Engineer: What surface of the target does this binder cover?

Analyst: A patch of strands and loops on N-acetylglucosamine-1-phosphate uridyltransferase from Paenibacillus pini JCM 16418, possibly a single domain of the enzyme. The structures and outcomes here are all computed predictions about the interface, not measurements.

Engineer: The target sequence is: MRPGTKLGEEVKIGDFVEVKNAKIDDGSKVSHLSYIGDASIGKNVNVGCGAITVNYDGYNKFMTEIEDDAFIGSNVNLIAPLKVGKGAYVVAGSTITQSVSENDLAIARKRQENKPGYAEKIRSRAKATKANKDKE

The starting design, a 65-residue minibinder, is: SPPEDERLRQQMVAMFRNMAELFGDTPVGEAFRQMARQAENVRSREDMRRLWAQFRQFMDQRFNR

Co-folded model of the target and the binder:
């Protein structure tokens, strides 16, 4: 634990977690590979694996506030200044730059697209490229 | 346990690649690309601890001082 950090009762911290200048209230969990700096985390918050707070804009240091009962998905980037409201749900893989209202769902990642059969096109194109280079 | 260590290694690679993408073509982005490459070559939990310490120090110097 780093200076300025306060943990409430029954807080669980995973492996390879940094918590710096942060308050984490009762019952919250921070999964492995997370970096939590300059943050206030409320009660019963779940922070997924690999969540990163970024608290610097090149000039000033800012805070990230995550209110009670919020759910932060894995591999989420939280760009301060930021407030994640009570009970809000941040979908895994999102980069969040705007505050999230109470009980809202925030999703900020590229929408998945499945292209049927295109894996074979990719492999065929790669094989043709290799064949041309072998002739050079 | 080796399976759990491999999962953690893959998650560490993914984390550094996500950070590299966030910062793009900048010195900060390049630093994360280098850390992602190092994570790809981690072979032990001790290697992961060293790389995590490097990441922590980098973040402290750049973003959380």
């Amino acid at each position: 634990m780093r200076p300025g950090t306060k943990l409430g009762e029954e807080v669980k911290i995973g492996d390879f977690v940094e918590v710096k200048n942060a308050k984490i209230d009762d019952g919250s969990k921070v999964s492995h590979l997370s970096y939590i700096g300059d943050a206030s985390i409320g009660k019963n918050v779940n922070v997924g694996c690999g969540a990163i707070t970024v608290n610097y804009d090149g000039y000033n240091k800012f805070m990230t506030e995550i209110e009670d009962d919020a759910f932060i998905g894995s591999n989420v980037n939280l760009i301060a200044p930021l407030k994640v409201g009570k009970g809000a749900y941040v979908v895994a893989g999102s980069t969040i730059t705007q505050s999230v209202s109470e009980n809202d769902l925030a999703i900020a990642r590229k929408r998945q697209e499945n292209k049927p059969g295109y894996a074979e096109k990719i492999r065929s194109r790669a094989k043709a490229t290799k064949a041309n280079k072998d002739k050079e | 346990s080796p399976p759990e260590d491999e999962r953690l290694r893959q998650q560490m690679v993914a984390m550094f690649r996500n950070m590299a993408e966030l910062f793009g073509d900048t010195p900060v982005g390049e630093a994360f690309r280098q850390m992602a490459r190092q994570a790809e070559n981690v072979r032990s939990r001790e290697d992961m601890r060293r790389l995590w310490a490097q990441f922590r120090q980098f973040m402290d110097q750049r973003f959380n001082r």

Each trial mutates the parent, the best design so far. The first is R56V. In the binder's third helix, R56 forms a salt bridge with target E18 but sits near target R2. How does the mutation alter recognition?

Analyst: Recognition is predicted to improve, so this becomes the parent. V56 still packs against target E18. Relieving the repulsion between arginines probably outweighs losing the salt bridge and binder N64's hydrogen bond to target N55.

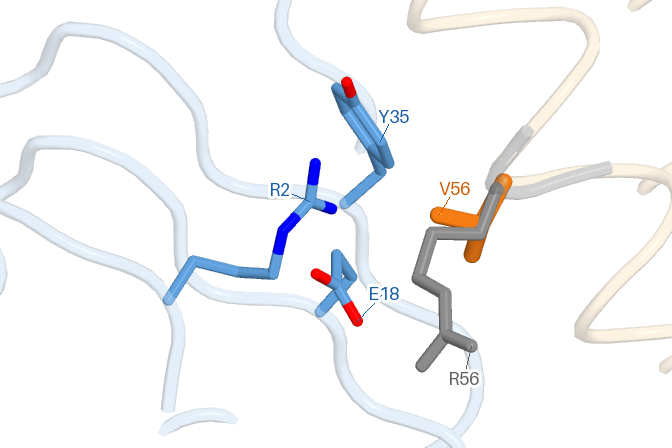
R56V beside target R2, E18 and Y35, with the old side chain gray, the new one orange and target residues blue. Throughout, dashed lines are the polar contacts of just the one model drawn; the text follows the consensus of the predictions, so the two can differ.

Engineer: M59R replaces a methionine in the same helix that rests on target Y35. What happens to complex formation?

Analyst: It is predicted to be strongly disfavoured, and the parent stays. No reliable pose emerges, so I can only infer that a charge is poorly accommodated where methionine covered the aromatic ring.

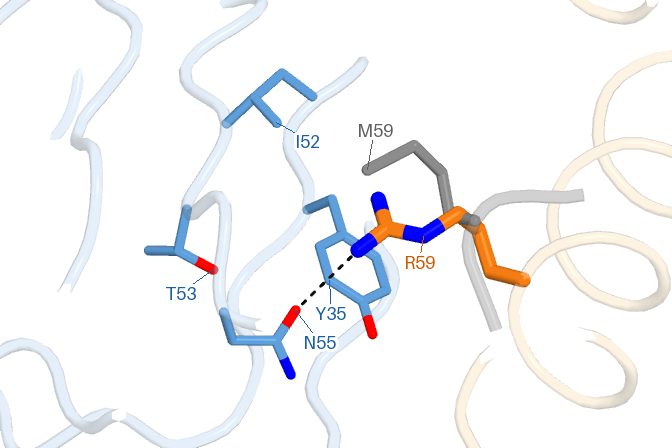
M59R with target Y35, I52, T53 and N55.

Engineer: In the binder's first helix, N18 hydrogen-bonds to the backbone of target N75. Would you expect N18Y to help engagement?

Analyst: No, it should hinder engagement, and it is dropped. The modelled pose is too uncertain to read contacts from, though the ring may be too bulky for this spot.

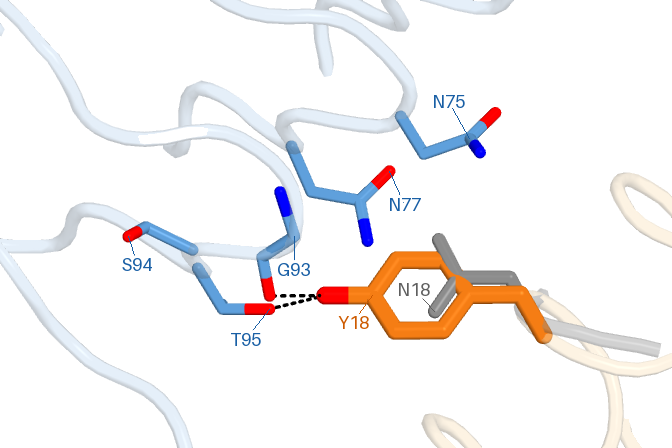
N18Y with target N75, N77 and T95.

Engineer: Next is F63L, at the end of the third helix. F63 lies against target V54 and makes a backbone hydrogen bond with target Y56. How does recognition change?

Analyst: It improves in the prediction, and L63 is carried forward. Leucine keeps those contacts and adds a backbone bond to target N55. Binder N64 regains its hold on that residue, and binder N18 bonds to target N77. Leucine seems to cover the valine while letting the backbones settle together.

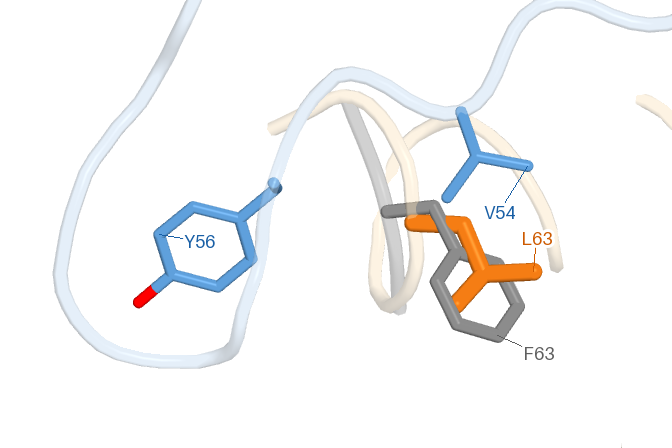
F63L with target V54 and Y56.

Engineer: R62H and R65P come together. R62 only grazes target Y56, while the terminal R65 packs and hydrogen-bonds there and makes a backbone bond to target K61. What is the effect on complex formation?

Analyst: It is predicted to be favoured, so both stay. H62 remains marginal. P65 packs against target Y56 and K61 and keeps the backbone bond, while binder N64 gains a bond to that lysine. Less positive charge near a lysine may help, but neither mutation can be credited alone.

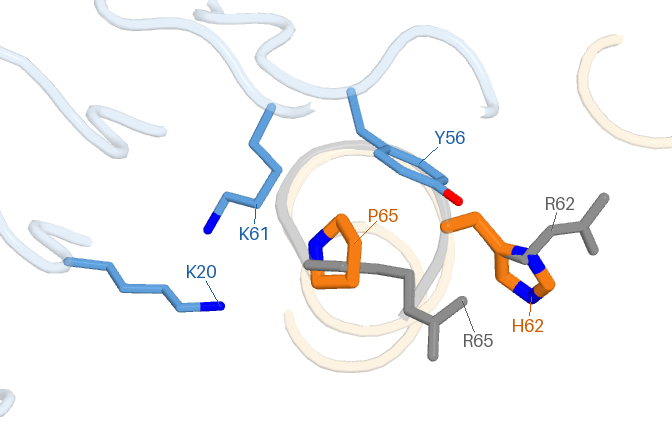
R65P and R62H with target K20, Y56 and K61.

Engineer: Now P2R, Q11E, M19L and V42A. Binder P2 and V42 have no steady target contact. In the first helix, Q11 hydrogen-bonds to target H32 and leans on target C49, and M19 lies on target I52. Should this set help engagement?

Analyst: Yes, it should, and all four enter the parent. E11 bonds to and packs against target H32, L19 still covers target I52, and positions 2 and 42 remain without steady contact. Binder M15 picks up target L33 and binder R49 forms a salt bridge with target D15, while binder L8 leaves the histidine. Glutamate plausibly suits histidine, but its share is not isolated.

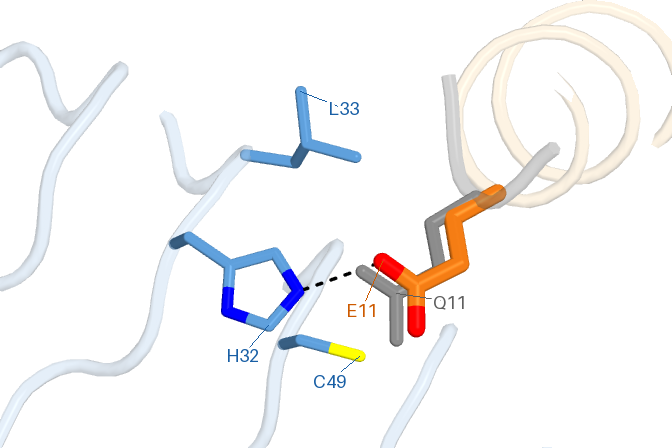
Q11E with target H32, L33 and C49.

Engineer: Binder N18 now only brushes target N75 and N77. What does N18Q do to recognition?

Analyst: Predicted recognition is essentially unchanged, so the parent stands. Q18 packs on target N75 and bonds to the backbone there and at target G93. Those bonds may merely replace ones to water.

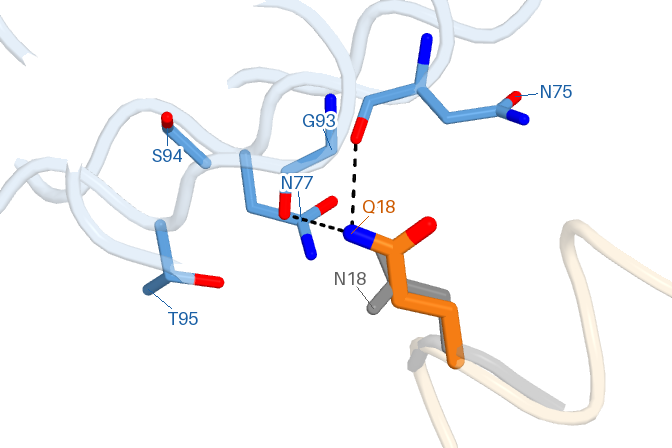
N18Q with target N75, N77 and G93.

Engineer: Take L8D with N18D. In the first helix, L8 sits against target F16 and L33, and N18 has the same light contacts. How does complex formation fare?

Analyst: It is predicted to be heavily disfavoured, and the pair is discarded. D8 hardly reaches target F16, H32 or L33, and D18 just skims target N75. Putting a charge beside hydrophobic residues is a likely cost, though either mutation could contribute.

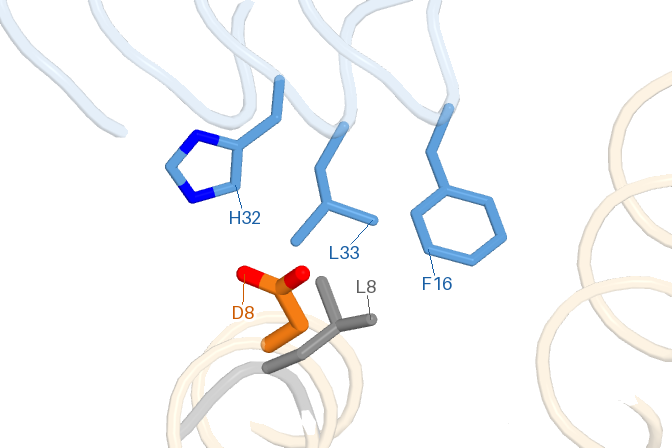
L8D with target F16, H32 and L33.

Engineer: L63A alters the binder leucine that covers target V54 and bonds through its backbone to target N55 and Y56. Would it help engagement?

Analyst: No, it should hinder it severely, so leucine stays. A63 lies against target K61 instead, without those backbone bonds. Binder H62 takes up target Y56, L22 moves from target N77 to I79, and M15 and F55 lose hydrophobic contacts. Alanine appears too small to hold the helix end in place.

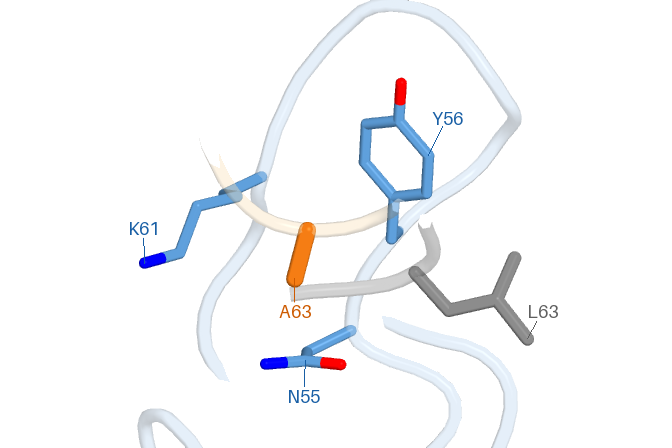
L63A with target N55, Y56 and K61, the old binder laid onto the new pose.

Engineer: In the third helix, W52 spreads over target F16, V17, L33 and S34. How does W52H affect recognition?

Analyst: Recognition is predicted to worsen, and tryptophan is kept. H52 contacts only target F16, adding a bond to its backbone, and binder R49 loses its salt bridge. The smaller, more polar ring probably leaves too much of this patch uncovered.

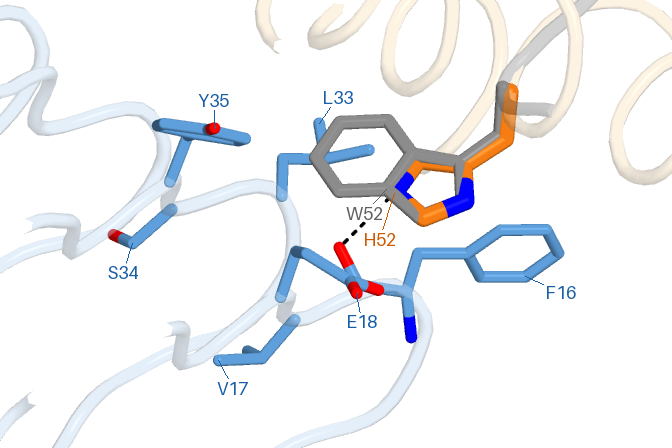
W52H with target F16, V17, L33 and S34.

Engineer: What about complex formation with L63V? The parent's leucine again has target V54 and the backbone bonds.

Analyst: It is predicted to be disfavoured, so the parent holds. V63 scarcely meets target V54 or Y56, and the backbone bonds vanish. Binder N64 trades its bond to target N55 for one to the T53 backbone. Valine loses less than alanine but seems to lack leucine's reach.

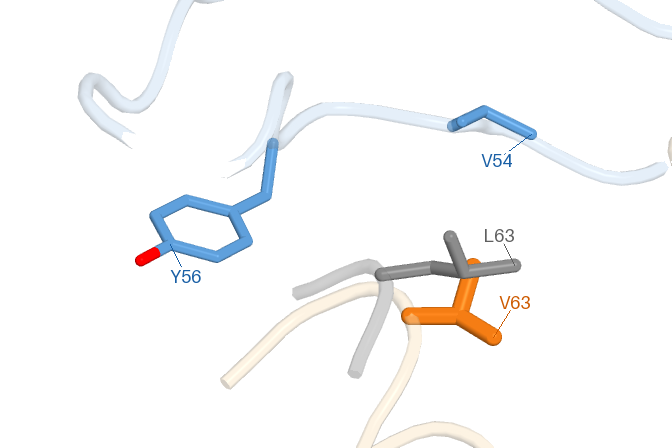
L63V with target V54 and Y56.

Engineer: This trial combines E11D, R49K, D60N and L63S. Binder E11 holds target H32, and R49 touches target F16 and pairs with D15. Binder D60 pairs with target R2 and K20 and bonds to Y35, and L63 sits as before. Should engagement benefit?

Analyst: No, it should suffer greatly, and none is kept. D11 barely reaches target H32, and K49 retains only target F16. N60 bonds to target E18 and Y35 but forms no salt bridges, and S63 shifts to target K61. Lost charge pairs may matter, although the alanine result suggests that shrinking position 63 could explain much of it.

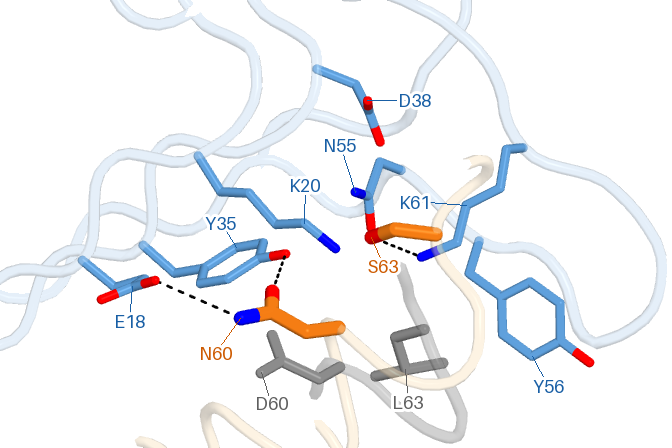
D60N and L63S with target E18, K20, Y35 and K61.

Engineer: L22, in the binder's first helix, rests on target N77. Does L22A change recognition?

Analyst: Hardly at all in the prediction, and the parent remains. A22 only grazes target N77 and T95, and binder M15 slides from target I52 to G50. Leucine on this polar edge apparently contributes little.

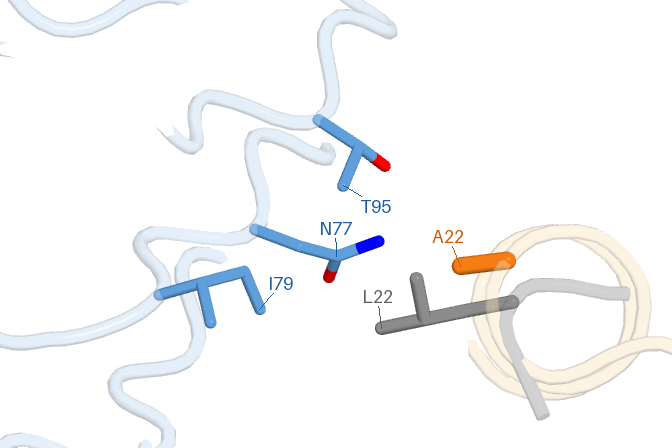
L22A with target N77, I79 and T95.

Engineer: L19I swaps the binder leucine lying on target I52. What is your prediction for complex formation?

Analyst: It is predicted to be about the same, so L19 stays. I19 covers the same residue. Binder M15 and F55 lose contact with it, while M15 gains target G50 and L22 gains target I79. Either hydrophobic isomer seems adequate.

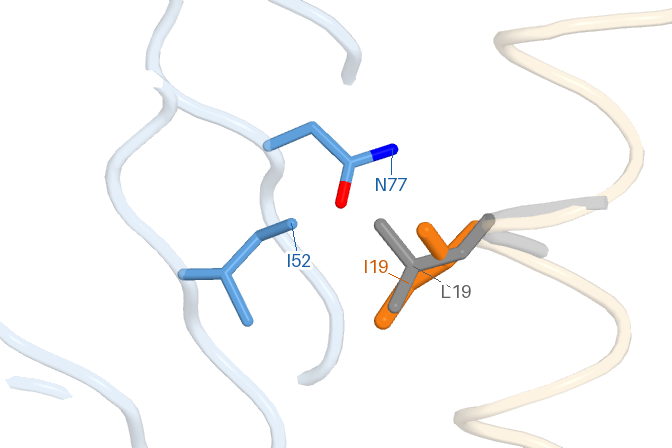
L19I with target I52 and N77.

Engineer: Consider E11D with R49N. E11 bonds to and packs on target H32, while R49 pairs with target D15 and rests on target F16. Would they help engagement?

Analyst: No, they should hinder it, and both are dropped. D11 keeps the hydrogen bond without the packing, and N49 keeps target F16 without the salt bridge. Shorter reach and lost charge are plausible causes that this trial cannot separate.

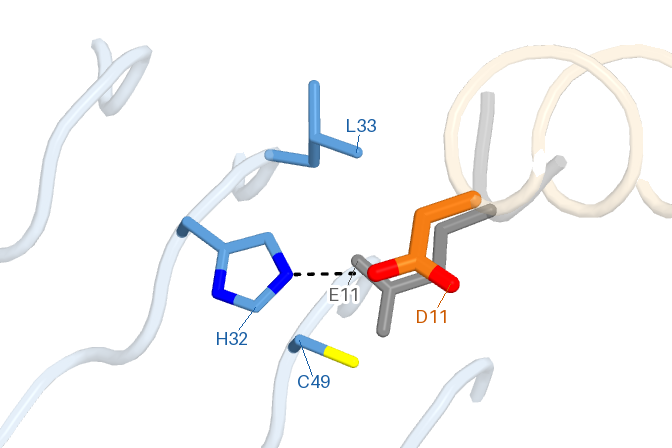
E11D with target H32, L33 and C49.

Engineer: In the first helix, M15 spans target L33 and I52. How does M15Y alter recognition?

Analyst: Predicted recognition stays about level, so methionine remains. Y15 packs on target L33 and G50 and bonds to the backbone of target A51. Binder F55 loses target I52, and binder N64 replaces D60 in bonding to target Y35. Gains and losses seem to cancel.

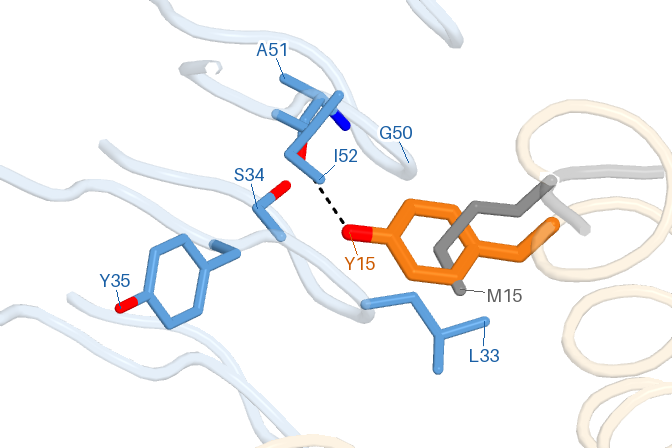
M15Y with target L33, G50, A51 and I52.

Engineer: Which design is best overall?

Analyst: The one carrying P2R, Q11E, M19L, V42A, R56V, R62H, F63L and R65P. It is predicted to bind far better than the start, with a confidently modelled interface. Its sequence is: SRPEDERLRQEMVAMFRNLAELFGDTPVGEAFRQMARQAENARSREDMRRLWAQFVQFMDQHLNP

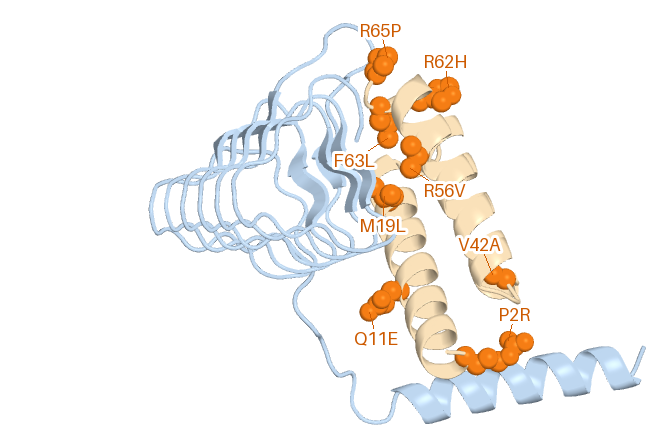
The final complex, with the target pale blue, the binder pale orange and side chains that differ from the start as orange spheres.

Engineer: What does this target want from a binder?

Analyst: The predictions favour hydrophobic cover with well-placed charges around it. Binder W52 supplies a broad ring over target F16 and L33, with binder L8 on the same patch. Binder M59 covers target Y35, and binder positions 15 and 19 offer sizeable side chains near target I52, with some freedom of shape. At binder position 63, leucine beats phenylalanine, valine and alanine, fitting target V54 while the backbone pairs with target N55 and Y56.

The best design also sets binder E11 against target H32, R45 and R49 against target D15, and D60 against target R2 and K20, though none of these is tested alone. The predictions argue against arginine at binder positions 56 and 59, tyrosine at 18, smaller residues at 52 and 63, and aspartates at 8 and 18 together. Position 22 tolerates trimming, and extra hydrogen bonds at the polar edge bring no clear predicted gain.